# Exploring a minibinder's interface with a PqqD family protein

The target is a PqqD family protein from unclassified Bacillota.

Target sequence: MMQQLTLEMVIRRKKEISAADLGMEVAMLNEENGMYYALGEVGTRIWQLIENEVSIKTIVEQLLLEYEVEKDECEKDVFAFMDKMVASKLVYISNCI

Starting binder sequence: FEIREYPPDEGLEEIFEMLYRRFMKLLKRARGKLSKEIRKAIREILKEIKEEVKKGKLSAKEIFEKFAALSKMIQ

Computed backbone of the complex, before any changes:
Amino acid sequence: MMQQLTLEMVIRRKKEISAADLGMEVAMLNEENGMYYALGEVGTRIWQLIENEVSIKTIVEQLLLEYEVEKDECEKDVFAFMDKMVASKLVYISNCI
Amino acid sequence: FEIREYPPDEGLEEIFEMLYRRFMKLLKRARGKLSKEIRKAIREILKEIKEEVKKGKLSAKEIFEKFAALSKMIQ
Repeated sequence: MMQQLTLEMVIRRKKEISAADLGMEVAMLNEENGMYYALGEVGTRIWQLIENEVSIKTIVEQLLLEYEVEKDECEKDVFAFMDKMVASKLVYISNCI
Repeated sequence: FEIREYPPDEGLEEIFEMLYRRFMKLLKRARGKLSKEIRKAIREILKEIKEEVKKGKLSAKEIFEKFAALSKMIQ
């Protein structure tokens, strides 16, 4: 069902998603399925990082600069988060290029 | 990391309350940067949005857009 994510994969926001940037939190509406979502502090930061199309690798690199976390743990957490974002139909994912 | 999911097409008042609670956290953090009159105007706008939601005059998208606009005024 879900494909295995790699660091080279690129994440892009779906333009159909309505988002309210509420500071350290973001709330999003996916009109396609009528679901709405709220992200916590770190998830909100990731949402900000994908304002423009970026790779998962770039997301991990930026989070490592901003938070005290080990590389392997950060990668695992980002992959899990992105799996949820894709499953929630909030983002598109593609291979590099 | 945390994603909270909410049921589809639930009451618009529930959407308002979810956004309101989060917006109030932002407003509280920015309180010292905003004049008393600006904070009062923002609260009046929030009351107007709530009344429009109760009257069924706003879609979920419109509610999200209004809170996004308010947030930009603060940031």

All structures and mutation effects described here are computed predictions, plausible but not confirmed by experiment.

## 1. S71H

Compared with the starting design, which serves as the first template, S71H is predicted to be strongly deleterious. S71 sits in the binder's third helix and forms a hydrogen bond with the backbone of target D21. With histidine in its place, the binder can no longer be placed reliably on the target. A small hydroxyl can approach a backbone closely, and the much bulkier imidazole ring probably cannot fit the same way. The template keeps its serine.

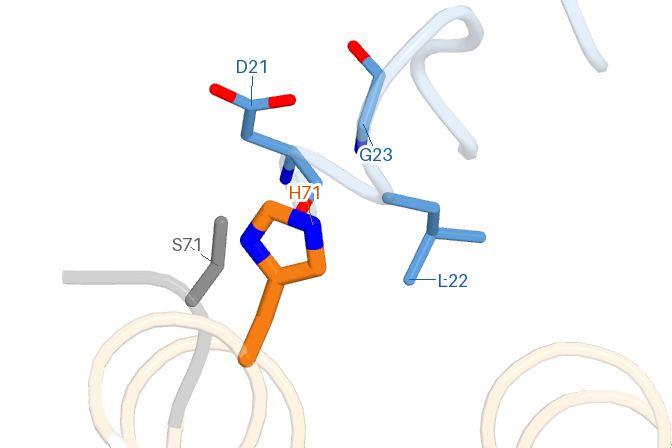
S71H beside target D21, L22 and G23, with the old side chain in gray, the new one in orange and target residues in blue. These views use one predicted model apiece and draw its polar contacts as dashes; the discussion ignores those that don't recur across predictions.

## 2. Y6L

Y6L, in the binder's strand, is predicted to be neutral. The tyrosine makes a backbone hydrogen bond with target Y36 and rests against both Y36 and Y37. Leucine keeps the bond and the Y36 contact but loses Y37. Elsewhere, binder R4 gains a salt bridge to target E25, while binder R22 loses touch with target A38.

Backbone pairing does not require an aromatic side chain, which may be why the swap is tolerated. It brings no clear advantage, so the template is unchanged.

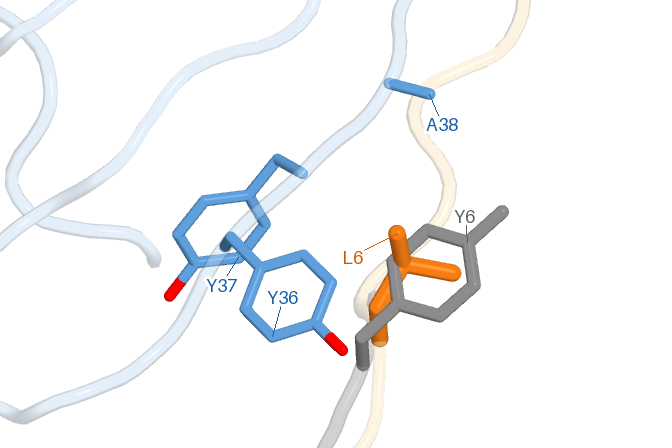
Y6L with target Y36, Y37 and A38.

## 3. F1K

The prediction for F1K, at the binder's N-terminus, is also neutral. Phenylalanine lies against a largely hydrophobic target patch formed by V42, I46, D77, V78 and F81, whereas lysine finds no lasting partner.

Other contacts shift too. Binder E2 picks up target F81 and a hydrogen bond to the backbone of target G43, and binder K61 forms a salt bridge with target E31, although binder L26 loses target G23. The gains may offset the missing ring, and F1 seems less important than its contacts suggest. The mutation is not carried forward.

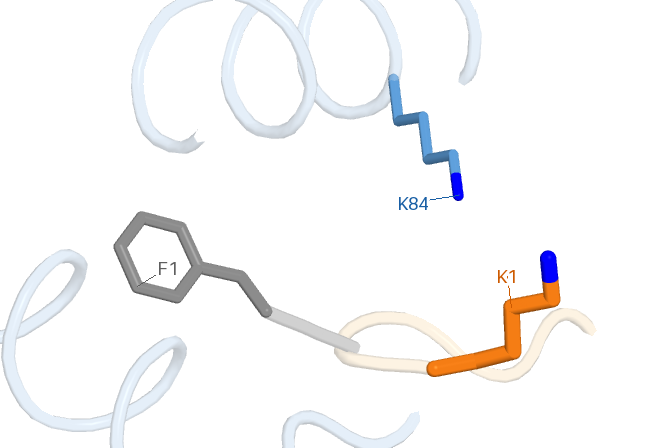
F1K near target K84, with the old binder superimposed on the new pose.

## 4. F64M

F64M is predicted to be deleterious. From the third helix, the binder's F64 presses its ring against target S18, A27, M28 and L29. The methionine variant yields no dependable model of the complex, so its contacts cannot be compared. Methionine is hydrophobic too, but it is slender and flexible, and this site may need the flat, rigid shape of a phenyl ring. F64 stays.

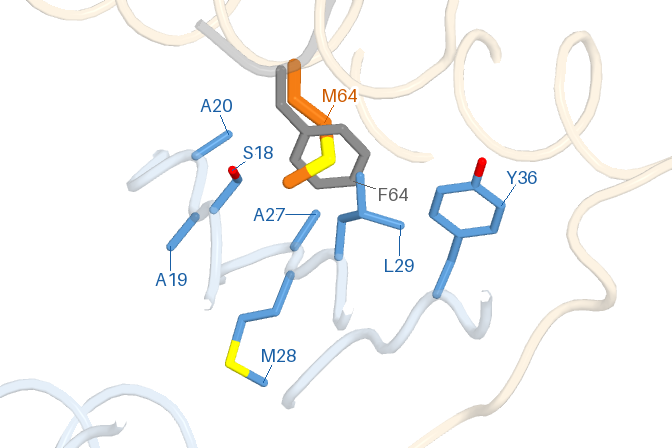
F64M with target S18, A19, A20, A27, M28, L29 and Y36.

## 5. P8M

A beneficial effect is predicted for P8M, in the loop after the binder's strand. Proline contacts only target M35. Methionine reaches L29 and G34 as well, and makes a backbone hydrogen bond with G34. Farther away, binder A60 meets target L29 and binder F1 meets target L63, while binder L26 loses target G23.

Proline restricts the backbone and has no amide hydrogen to donate. Replacing it plausibly lets the loop settle against the target, while the longer side chain covers more hydrophobic surface. This variant becomes the template.

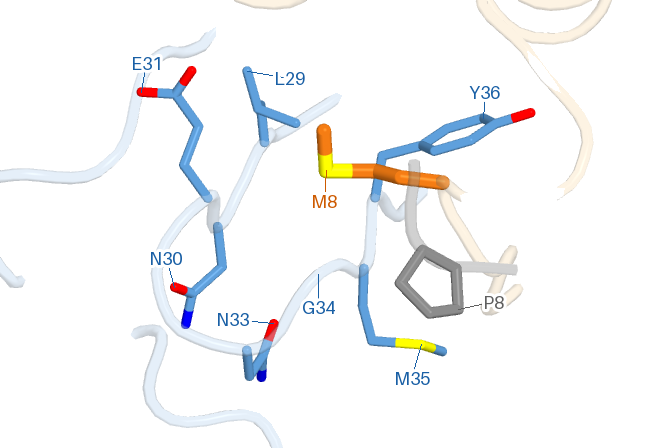
P8M with target L29, N30, E31, N33, G34, M35 and Y36.

## 6. Y6F+F64V

Against the new template, Y6F+F64V is predicted to be highly deleterious. Binder position 6 retains both its backbone hydrogen bond and its packing with target Y36. Binder F64, which in this template touches target S18, A27, M28, L29 and Y36, gives way to a valine that reaches only S18 and A19. Binder M18 and R22 also lose target A27 and A38, respectively, amid other gains and losses.

The short, branched valine probably leaves much of the ring's site uncovered. That makes F64V the likelier cause, though neither mutation is tested alone. Both are dropped.

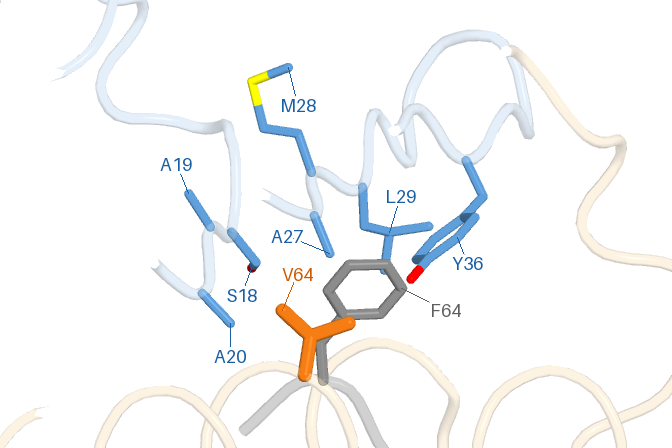
F64V with target S18, A19, A20, A27, M28, L29 and Y36.

## 7. Y6Q+F64M

Y6Q+F64M has a large deleterious effect in the prediction. In the template, binder Y6 and F64 both lean on target Y36, and this variant removes both rings at once. No trustworthy bound arrangement emerges. F64M was already unfavorable in the starting design, and a polar glutamine may further weaken the packing around target Y36, but its share is unknown. The template stands.

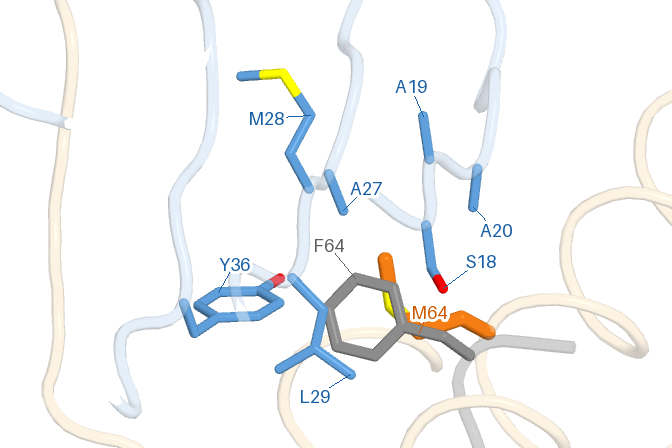
F64M from Y6Q+F64M, with target S18, A19, A20, A27, M28, L29 and Y36.

## 8. R29I+F64M

R29I+F64M is likewise predicted to be strongly deleterious. In the template, R29 in the binder's first helix lies against target M24, and binder F64 covers the surface around target A27 and L29. The variant's position on the target is too uncertain to show whether the shorter isoleucine still reaches M24. Losing the F64 ring is again a reasonable suspect, and neither mutation is kept.

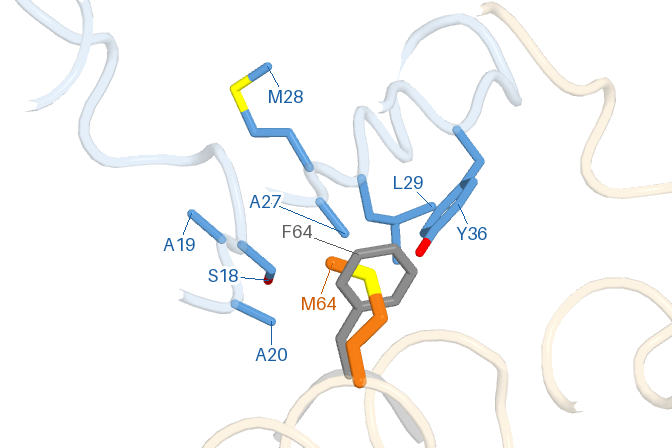
F64M from R29I+F64M, with target S18, A19, A20, A27, M28, L29 and Y36.

## 9. I3V+F64W

For I3V+F64W, the predicted effect is severely deleterious. I3, in the binder's strand, contacts target Y37, L39 and K84 in the template. Valine trims that side chain, while tryptophan enlarges the ring at binder position 64, and the resulting complex cannot be modelled with confidence. Tryptophan may be too wide for the site that phenylalanine occupies, although reduced packing at position 3 could also contribute. The template is unchanged.

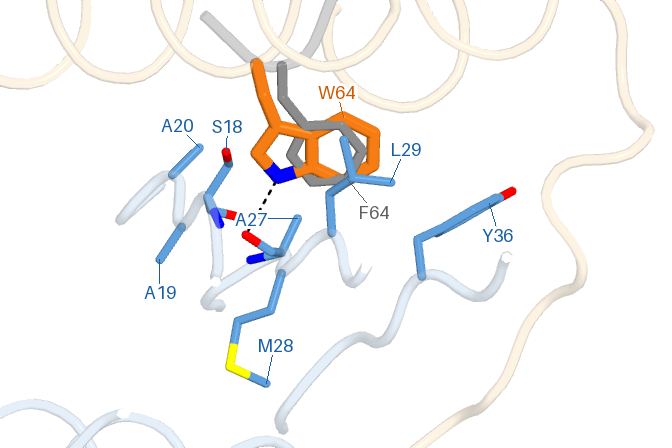
F64W with target S18, A19, A20, A27, M28, L29 and Y36.

## 10. E5D+R29P

E5D+R29P is predicted to be deleterious. In the binder's strand, aspartate preserves the contact that E5 makes with target Y37 and adds M35. In the first helix, proline gives up the contact between R29 and target M24. Binder I3 also gains target F81 and M85, while binder F1 loses target L63.

This mix of contacts does not clearly explain the decline. Proline tends to disrupt helices, so R29P may be responsible, but E5D cannot be ruled out. The pair is set aside.

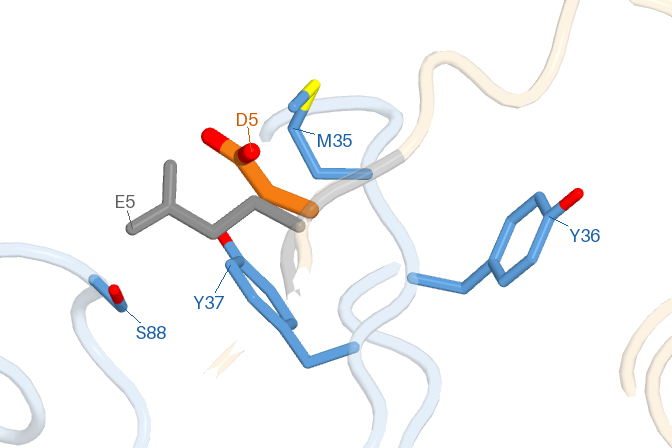
E5D with target M35, Y36, Y37 and S88.

## 11. I3F+R4E

The neighboring strand mutations I3F+R4E are predicted to be beneficial. Where the template's isoleucine touches target Y37, L39 and K84, phenylalanine also reaches F81, M85 and L90. Binder position 4 keeps its backbone hydrogen bond with target A38 despite the reversed charge. Binder E5 and L26 gain target M35 and G23, respectively, and binder F1 loses target L63 and V78.

The larger ring appears to fill a mostly hydrophobic pocket between the target's strand and helix. That is an appealing explanation, but the charge change could matter too. Both mutations enter the template.

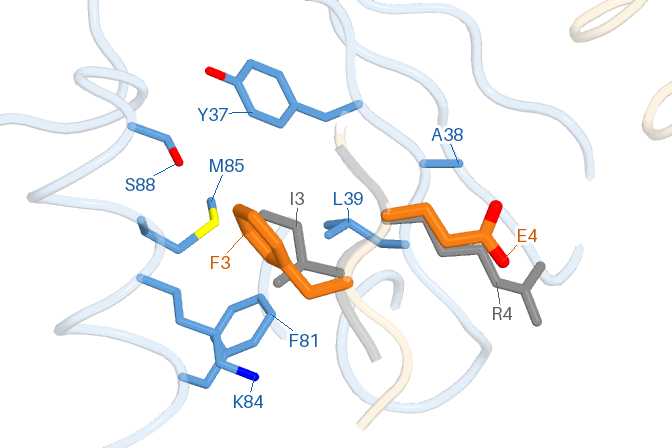
I3F+R4E with target Y37, A38, L39, F81, K84, M85 and S88.

## 12. F1S+K25R

F1S+K25R is predicted to be strongly beneficial. Serine at the binder's N-terminus makes no persistent contact, giving up those of phenylalanine with target V42, I46, D77 and F81. In the first helix, arginine maintains the salt bridge that lysine made with target E25. The only added contact is between binder E2 and target G40.

These changes do not account for so large a gain. Arginine's guanidinium group may pair better with the carboxylate, or a small first residue may let the adjacent strand sit more comfortably. The two effects cannot be separated, and the variant becomes the template.

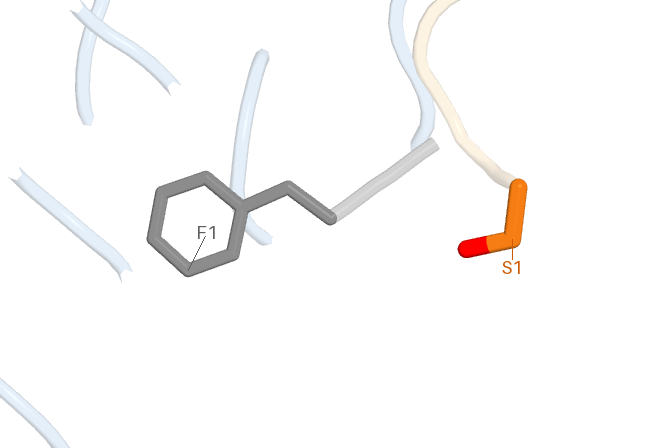
F1S with the old binder superimposed on the new pose and no target residue close enough to be drawn.

## 13. E2N+M8E

A strongly deleterious effect is predicted for E2N+M8E, which alters the loops at both ends of the binder's strand. Asparagine retains the interactions of E2 with target G40 and adds hydrogen bonds to the backbone of G40 and G43. Glutamate at position 8 still touches target G34 and keeps that backbone bond, but loses target L29 and M35.

Placing a charge beside those hydrophobic residues probably costs more than the extra hydrogen bonds return. Together with P8M, this suggests that the methionine side chain itself matters, although E2N is not tested alone. Neither mutation is adopted.

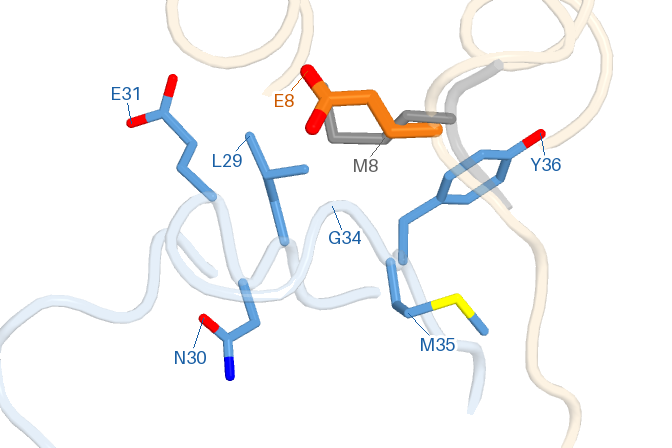
M8E with target L29, N30, E31, G34, M35 and Y36.

## 14. F64Y

F64Y is predicted to be highly deleterious. In the current template, binder F64 contacts target A27, M28, L29 and Y36. Tyrosine loses Y36, keeps the others, adds S18 and A19, and forms a hydrogen bond with the backbone of M28.

More contacts therefore need not mean a better design. Accommodating the hydroxyl may pull the ring away from target Y36, or the new bond may not repay the cost of stripping water from a polar group. The template keeps phenylalanine.

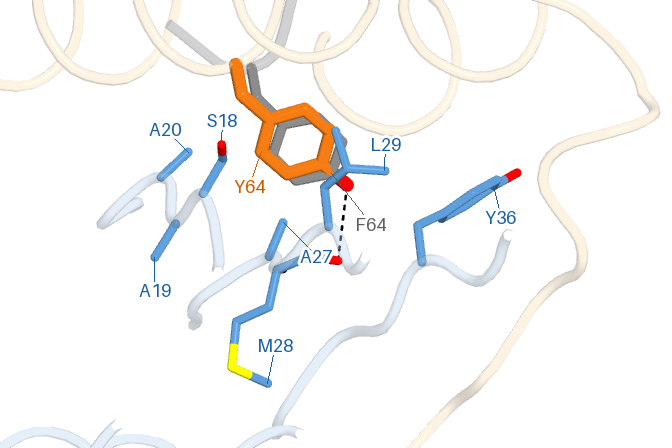
F64Y with target S18, A19, A20, A27, M28, L29 and Y36.

## 15. F3M

F3M comes out neutral in the prediction. Methionine in the binder's strand holds on to target Y37, L39 and K84 but loses F81, M85 and L90. The ring's extra reach thus seems dispensable here, which is a reason for caution in crediting it with the gain from I3F+R4E. With no clear improvement, F3 remains.

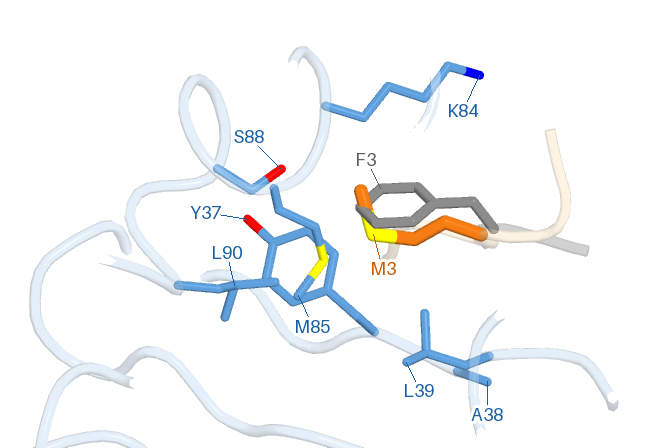
F3M with target Y37, A38, L39, K84, M85, S88 and L90.

## 16. F64E+S71H

F64E+S71H, both in the binder's third helix, is predicted to be severely deleterious. Glutamate puts a charge where phenylalanine met target A27, M28, L29 and Y36, and histidine replaces the serine bonded to the backbone of target D21. No reliable complex results. S71H was damaging alone in the starting design, and a carboxylate is a poor match for a hydrophobic site, so both probably contribute. Neither is kept.

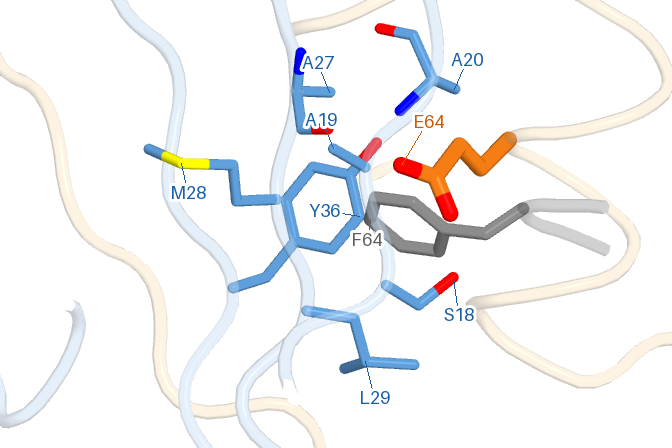
F64E with target S18, A19, A20, A27, M28, L29 and Y36.

## What this target wants from a binder

The best design is variant 12, which carries F1S+I3F+R4E+P8M+K25R and is predicted to be far better than the starting binder.

Final binder sequence: SEFEEYPMDEGLEEIFEMLYRRFMRLLKRARGKLSKEIRKAIREILKEIKEEVKKGKLSAKEIFEKFAALSKMIQ

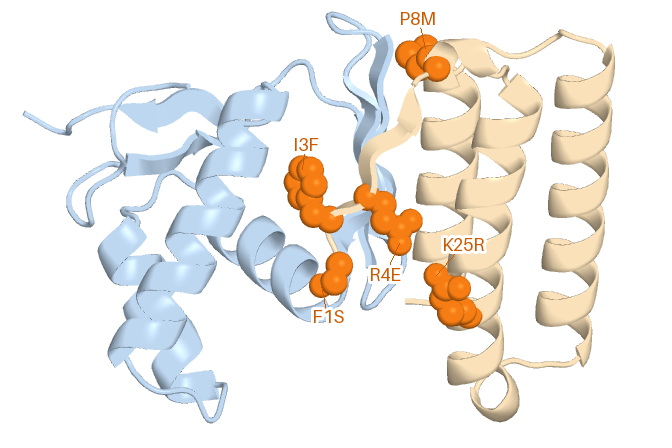
The final complex, with the target in pale blue, the binder in pale orange and side chains that differ from the start as orange spheres.

The predictions favor a binder whose positions 2, 4, 6 and 8 pair through the backbone with target G40, A38, Y36 and G34. Along this stretch, position 3 suits a sizeable hydrophobic residue, either phenylalanine or methionine, facing target Y37 and L39. Position 8 does best with methionine against target L29 and M35. Position 6 accepts leucine as well as tyrosine, and position 1 needs no aromatic anchor.

In the binder's helices, the clearest preference is for phenylalanine at position 64, over target A27, M28, L29 and Y36, since every variant replacing it fares worse. A small serine is favored at position 71, beside the backbone of target D21. The best design also pairs binder R22 and R25 with target E25, though the separate value of these salt bridges is untested.

The predictions argue against even conservative swaps at binder position 64 and against histidine at 71. Less directly, because the evidence comes from paired mutations, they also discourage a negative charge at position 8 and proline at 29.